Client: The target is a bacteriocin immunity protein, and its largely helical site mixes charged and amide side chains with exposed hydrophobic ones. How can a binder cover the greasy parts while satisfying their polar neighbours?

The target sequence is: MVNKTEVVNTMQALVSELQKNHAQSETTSYVSETLQKLKKSDGVAFTGSLQLFFNQANIVKISDNIQLNKEEKTLWRKLFAFNSLGNNLWGASL

The starting minibinder is: MARRRLSRRLRRRLRRKLLRIARLARRLGVSPRVFSEEEVRRIVRRFDEKGARKEAENVLDDIDDMNLTDSPSNIQVIANLGKALRRLARRIGQ

The two are predicted to dock like this:
């Protein structure tokens, strides 16, 4: 279902852009740490780490109060599009 | 002396979205001290009084990306969001 290569490539591109503009932010650190965990994992461990990221990342960014530029927003949204592919259908598992 | 406020449309969008989450929080049993409708109104007033347009737009985008529901799996996420929003509101205008 979820393509690991596409997820990792998208997150790597996001980390690269975040490092240009927000190198010292907690958001950049969190996305970077998640990327390393995803690269090292497979199967259920990969899916679980990715789901944790989807649950926490926007909270980190809100608390960090950073402003994403257009490229960063595009990558952020592309990354979150995988959430509906790698989890459940609406109402089916709830 | 003139103060810049949020537009009525942006203020209303922010309030509506945050109140919906506060109602989810109540339904899920999240403590009102962490996230309540009263706290939401205080937060929105602070964003409005400080003219925090970009912060409000970012919060709206971030919350949309979270896809929060009344599932028990969202309890901790919603509680953490409440804490992050209060922290952000306190930092606006510092």
């Amino acid at each position: 279902m979820v393509n690991k290569t596409e997820v990792v490539n998208t997150m790597q591109a996001l980390v690269s852009e975040l490092q240009k503009n927000h190198a010292q932010s907690e958001t950049t650190s969190y996305v970077s740490e998640t990327l390393q965990k995803l690269k090292k994992s497979d199967g259920v461990a990969f899916t679980g780490s990715l789901q944790l990221f989807f649950n926490q990342a926007n909270i980190v960014k809100i608390s960090d109060n950073i402003q994403l530029n257009k490229e960063e927003k595009t990558l952020w949204r592309k990354l979150f599009a995988f959430n509906s592919l790698g989890n459940n259908l609406w109402g089916a598992s709830l | 002396m003139a103060r810049r406020r949020l537009s009525r449309r942006l203020r209303r969008r922010l309030r509506r979205k945050l109140l919906r989450i506060a109602r989810l929080a109540r339904r899920l049993g999240v403590s009102p001290r962490v996230f309540s409708e009263e706290e939401v109104r205080r937060i929105v007033r602070r964003f409005d009084e400080k003219g925090a347009r970009k912060e409000a737009e970012n919060v709206l985008d971030d919350i949309d990306d979270m896809n929060l529901t009344d599932s028990p799996s969202n309890i901790q996420v919603i509680a953490n969001l409440g804490k992050a929003l209060r922290r952000l509101a306190r930092r606006i205008g510092q």

Consultant: We can judge each design against the incumbent, the best so far. All structures and outcomes here are computational estimates, and none has been measured.

Client: How would changing the binder's aspartate 61 to tryptophan, asparagine 80 to glutamine and leucine 88 to tyrosine affect engagement?

Consultant: Predicted engagement is about unchanged, so the incumbent stays. Trp61 trades a salt bridge with target Arg77 for packing against target Leu68, Lys73, Trp76 and Arg77. Gln80 and Tyr88 add hydrogen bonds to target Gln56 and Asn65, while binder Arg87 loses its bond to target Ser63. Gains and losses may cancel.

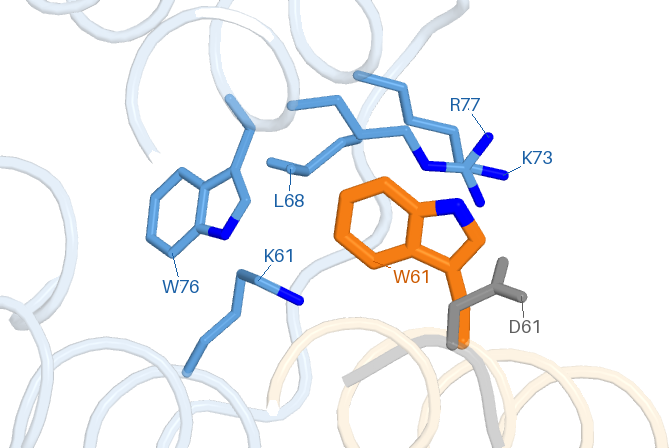
Aspartate 61 to tryptophan, with the old side chain gray, the new orange, and target Leu68, Lys73, Trp76 and Arg77 blue. These views use one predicted model apiece and draw its polar contacts as dashes; the discussion ignores those that don't recur across predictions.

Client: Is lysine 54 to glutamate, with glutamate 55 to proline and asparagine 67 to lysine, an improvement or a regression?

Consultant: A predicted improvement, and all three carry forward. Glu54 and the loop residue Lys67 rest against target Gln67 and Asn87 respectively, where their predecessors made only glancing contacts. Pro55 remains peripheral. The binder also shifts, and its Arg87 gains a salt bridge with target Glu26, so no single mutation earns the credit.

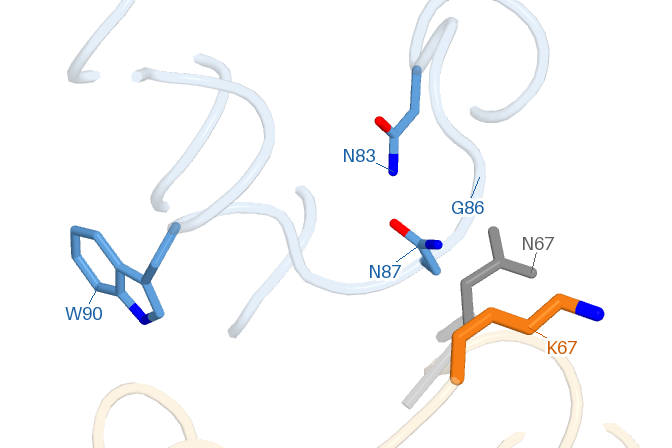
Asparagine 67 to lysine, with target Asn83, Asn87 and Trp90.

Client: Does serine 71 to asparagine make a stronger binder?

Consultant: No, it is predicted to bind about as well, and is not kept. Neither side chain holds a lasting contact with the target from this loop.

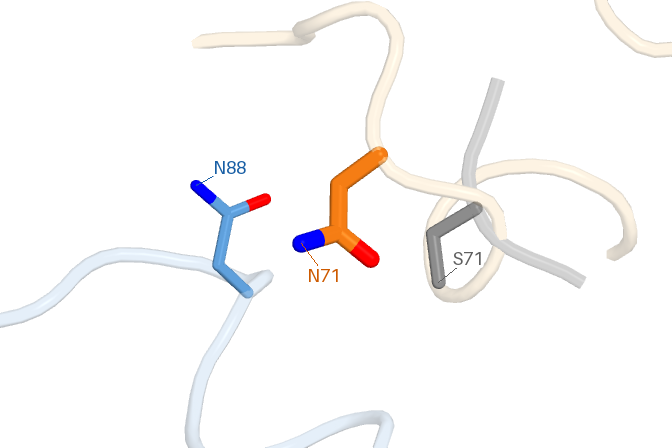
Serine 71 to asparagine, with target Asn88.

Client: What do serine 73 to asparagine and leucine 81 to phenylalanine do to engagement?

Consultant: They greatly weaken predicted engagement. Both original residues, in helix 4, only graze the target. The design has no reliable placement, so contacts cannot explain the loss.

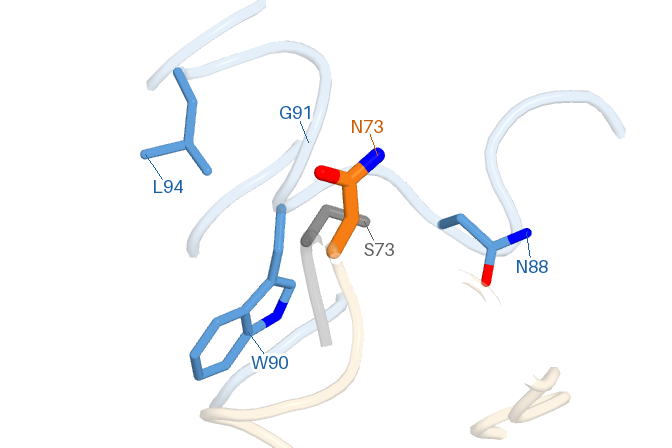
Serine 73 to asparagine, with target Asn88 and Trp90.

Client: Is aspartate 65 to glutamine a step forward or back?

Consultant: Forward in predicted binding, making it the incumbent. The helix 3 aspartate only brushes target Asn58 and Arg77, whereas glutamine hydrogen-bonds to target Asn58 and Trp76 and lies against Phe80. Its longer reach and neutral amide, which both donates and accepts hydrogen bonds, probably suit this partly aromatic patch.

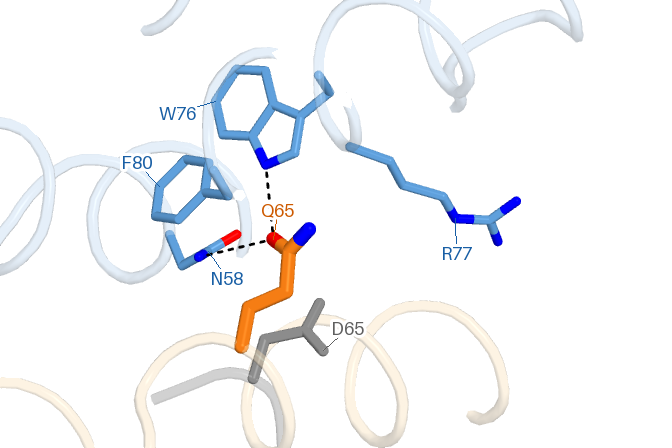
Aspartate 65 to glutamine, with target Asn58, Trp76 and Phe80.

Client: Is binding stronger with glutamine 65 to arginine and leucine 88 to alanine?

Consultant: No, modelled binding is similar, and the incumbent stays. Arg65 keeps the bond to target Asn58 and contacts Trp76 and Phe80, but approaches the target's positive Lys61 and Arg77. Ala88 loses target Asn65, while binder Ala84 and Leu85 gain contact with target Ile62, perhaps compensating.

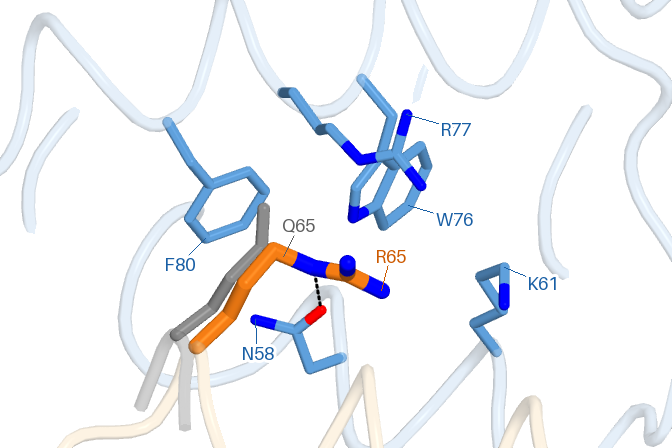
Glutamine 65 to arginine, with target Asn58, Lys61, Trp76, Arg77 and Phe80.

Client: How would glutamine 65 to aspartate and methionine 66 to aspartate change engagement?

Consultant: Computed engagement falls sharply. The glutamine's hydrogen bonds vanish, as does the methionine's packing against target Asn58 and Ile59, and the binder shifts to touch target Leu89 and Trp90. Earlier incumbents tolerate Asp65, so a charge replacing Met66 plausibly adds to the damage, though that mutation is not isolated.

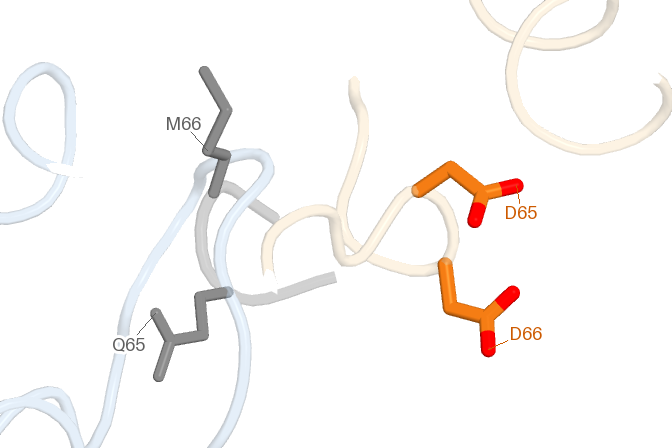
Glutamine 65 to aspartate and methionine 66 to aspartate, with the old binder laid onto the new pose.

Client: Are asparagine 58 to phenylalanine and arginine 87 to glycine an improvement or a regression?

Consultant: A large predicted regression. Phe58 touches target Gln67 and Lys73 but cannot keep the hydrogen bond to Gln67. Gly87 gives up both the salt bridge to target Glu26 and the bond to Ser63, and glycine may also loosen helix 4. Either mutation could be responsible.

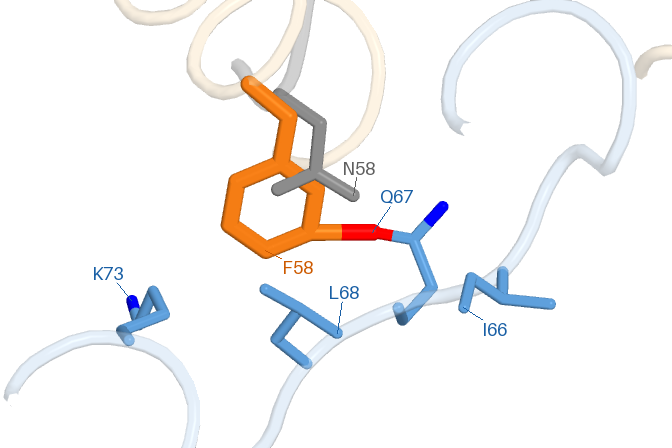
Asparagine 58 to phenylalanine, with target Gln67 and Lys73.

Client: Do asparagine 80 to phenylalanine and leucine 88 to tryptophan give a stronger binder?

Consultant: No, it is predicted to be weaker. The rings meet the same target residues as before, Ile59 for Phe80 and Ile62 and Asn65 for Trp88. Hydrogen bonds even appear to target Asn65 and Lys73, so the contacts leave this decline unexplained.

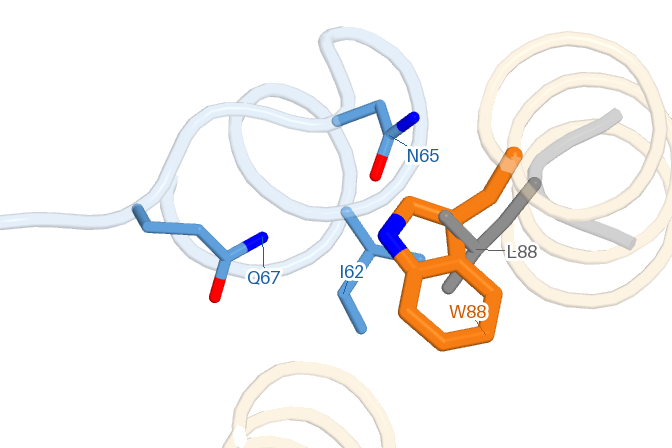
Leucine 88 to tryptophan, with target Ile62, Asn65 and Gln67.

Client: How does leucine 88 to alanine alone affect engagement?

Consultant: Expected engagement is about the same, and leucine stays. Alanine keeps target Ile62 and loses Asn65, while binder Ala84 and Leu85 again meet Ile62. Leucine's bulk seems dispensable, which suggests that the arginine paired with this mutation earlier is also roughly neutral.

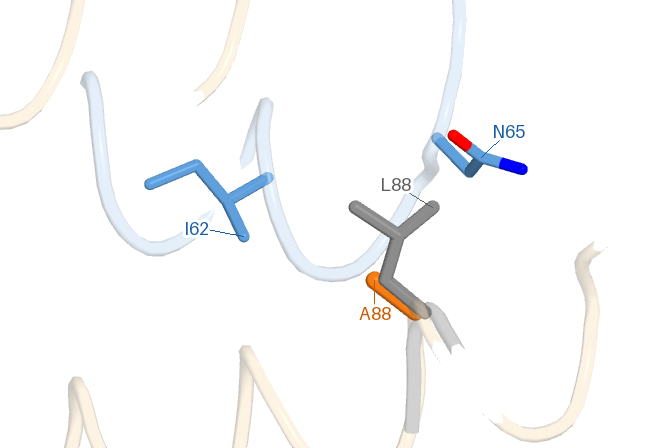
Leucine 88 to alanine, with target Ile62 and Asn65.

Client: Is valine 59 to phenylalanine with leucine 81 to methionine a gain or a loss?

Consultant: A large loss in predicted binding. Both positions go from marginal contact to packing against target Ile62, with Met81 also meeting Ile59, while binder Leu88 loses its contact with Ile62. Crowding around that isoleucine is a possible cause.

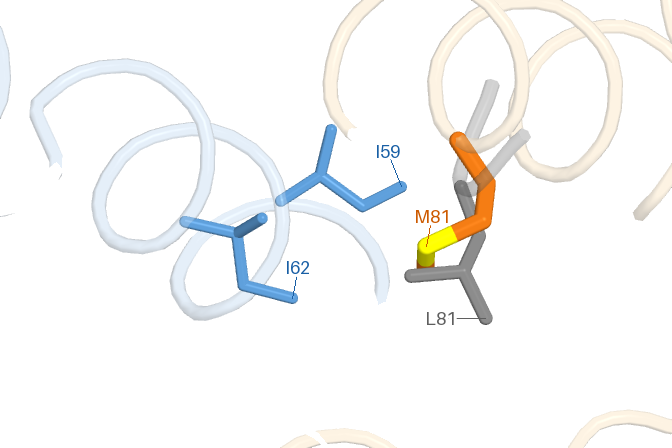
Leucine 81 to methionine, with target Ile59 and Ile62.

Client: Does combining asparagine 58 to threonine, alanine 84 to isoleucine and isoleucine 92 to methionine strengthen binding?

Consultant: No, predicted binding is far weaker. In the incumbent, binder Asn58 bonds to target Gln67, Ala84 sits against target Ser63, and Ile92 skims target Asn65. Isoleucine might not fit at 84, but without a trustworthy model of the complex that remains a guess.

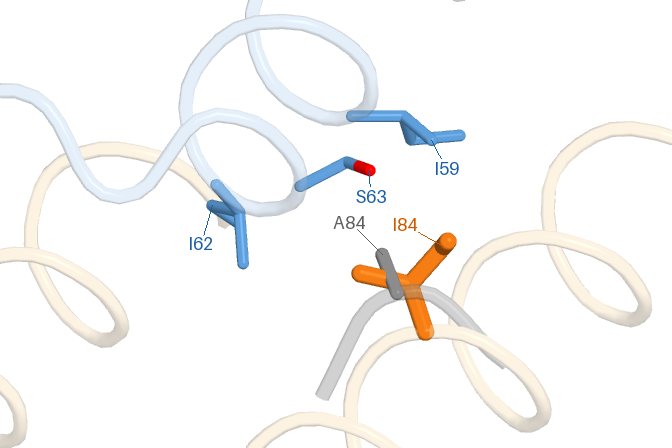
Alanine 84 to isoleucine, with target Ile59, Ile62 and Ser63.

Client: What does lysine 17 to alanine do to engagement?

Consultant: It leaves computed engagement essentially unchanged and is not kept. This helix 1 position has no consistent target contact with either residue.

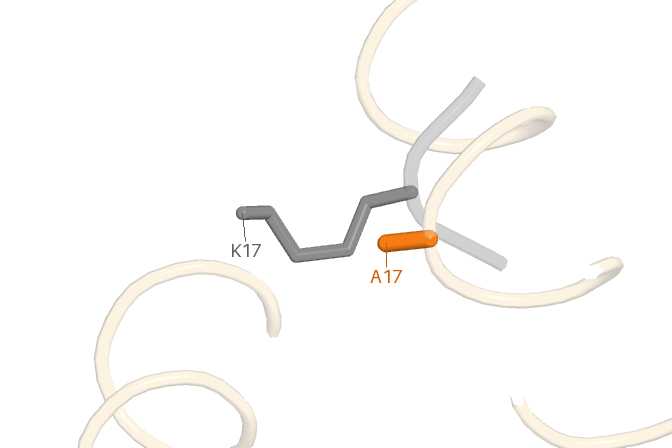
Lysine 17 to alanine, with no target residue close enough to draw.

Client: Are aspartate 61 to glutamate and valine 77 to threonine an improvement or a regression?

Consultant: A predicted improvement, and both join the incumbent. Glu61 preserves the salt bridge with target Arg77, and Thr77, like valine, hardly reaches target Asn55 and Ile59. The benefit may arise nearby: binder Asn58 gains a hydrogen bond to target Lys73, binder Asp62 a backbone hydrogen bond to target Asn58, and binder Ala84 contact with target Ile62. The two mutations' effects cannot be separated.

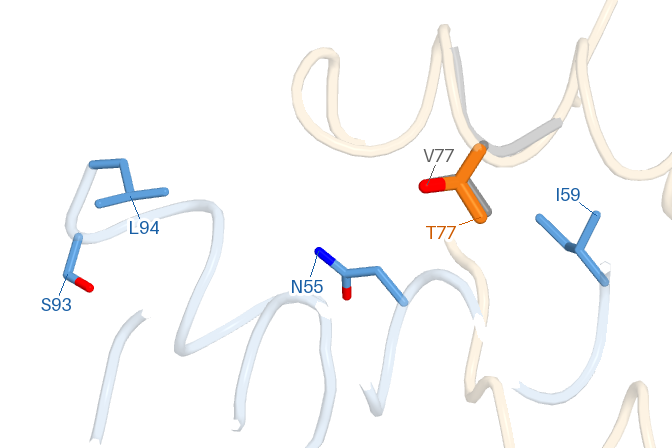
Valine 77 to threonine, with target Asn55 and Ile59.

Client: Is the isoleucine 63 to leucine design a stronger binder?

Consultant: No, it is modelled as weaker. Neither residue steadily touches the target, but binder Asn58 loses its bond to target Lys73, suggesting an indirect effect through helix 3.

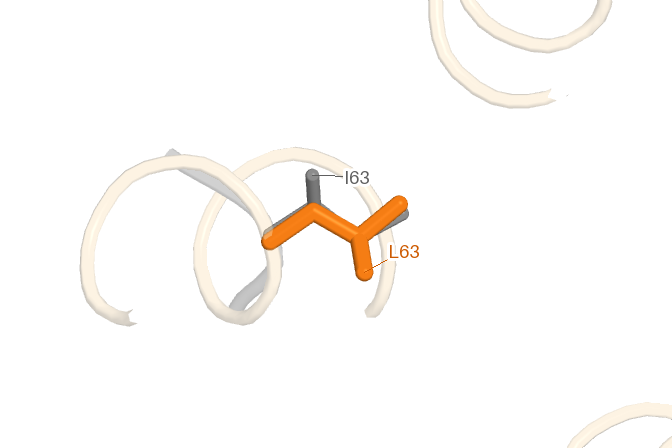
Isoleucine 63 to leucine, with no target residue close enough to draw.

Client: How would glutamine 65 to alanine and leucine 88 to glutamate change engagement?

Consultant: They weaken predicted engagement greatly. Ala65 still touches target Phe80 and gains a backbone hydrogen bond with Asn83, but forfeits the bonds to target Asn58 and Trp76. Glu88 scarcely contacts target Ile62 and Asn65, and its charge probably suits the isoleucine poorly. Both mutations may contribute.

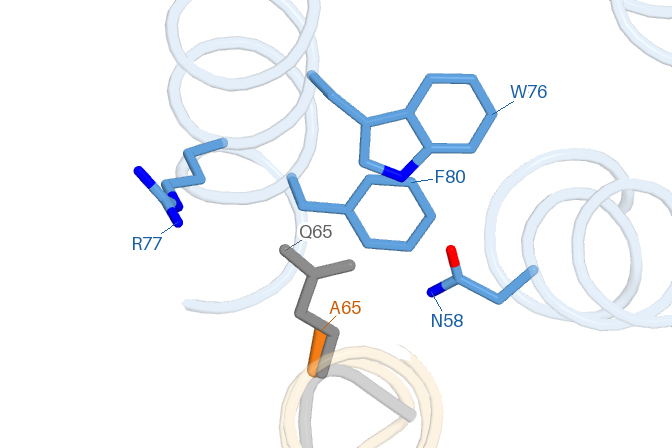
Glutamine 65 to alanine, with target Asn58, Trp76 and Phe80.

Client: Is binding stronger with aspartate 62 to serine, serine 73 to alanine and asparagine 74 to glutamine?

Consultant: No, predicted binding is on par, so the incumbent stays. Ser62 replaces the salt bridge to target Lys61 with a hydrogen bond and still contacts target Asn58 and Ile62, which may suffice. Binder positions 73 and 74 stay off the interface.

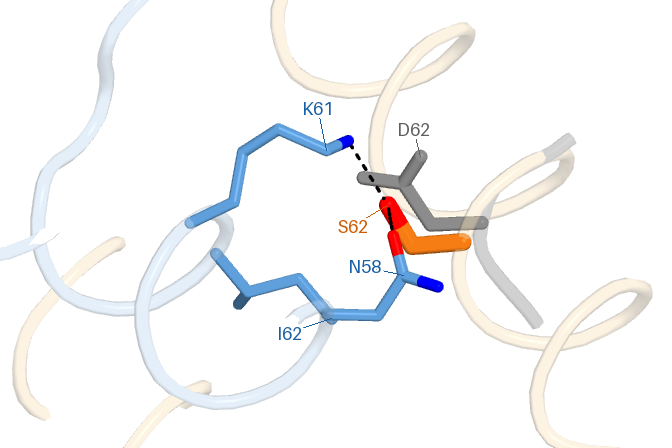
Aspartate 62 to serine, with target Asn58, Lys61 and Ile62.

Client: Which design is best overall?

Consultant: The one carrying Glu54, Pro55, Glu61, Gln65, Lys67 and Thr77. Its predicted binding is far better than the starting design's, and its interface is confidently modelled.

Its sequence is: MARRRLSRRLRRRLRRKLLRIARLARRLGVSPRVFSEEEVRRIVRRFDEKGAREPAENVLEDIDQMKLTDSPSNIQTIANLGKALRRLARRIGQ

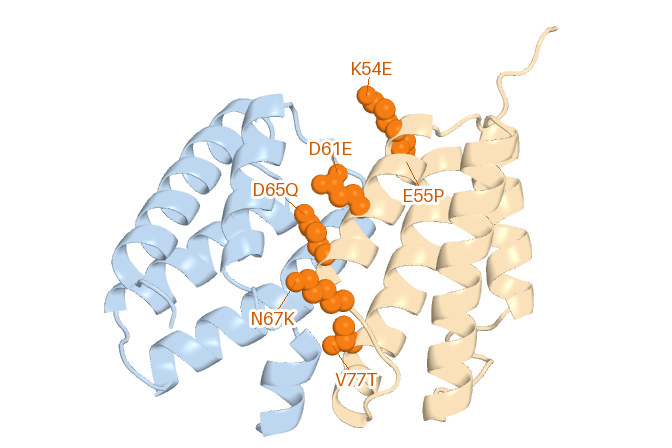
The final complex, with the target pale blue, the binder pale orange and the changed side chains as orange spheres.

Client: So what does this target want from a binder?

Consultant: On helix 3, the predictions favor well-matched polar groups: an amide at 58 for target Gln67 and Lys73, an acid at 61 for target Arg77, aspartate or perhaps serine at 62 for target Lys61, and a long hydrogen-bonding side chain at 65 for target Asn58, Trp76 and Phe80. Glutamine there is the only gain traced to a single mutation.

They also favor covering target Ile59 with binder Met66 and Asn80, and target Ile62 with a small residue at 84 and leucine or alanine at 88, while binder Arg87 pairs with target Glu26 and Ser63. Ile63 is worth keeping in the binder despite its lack of target contact. Acids at 66 or 88, glycine at 87 and extra bulk at 59, 81 or 84 look best avoided, although those warnings all come from combined mutations.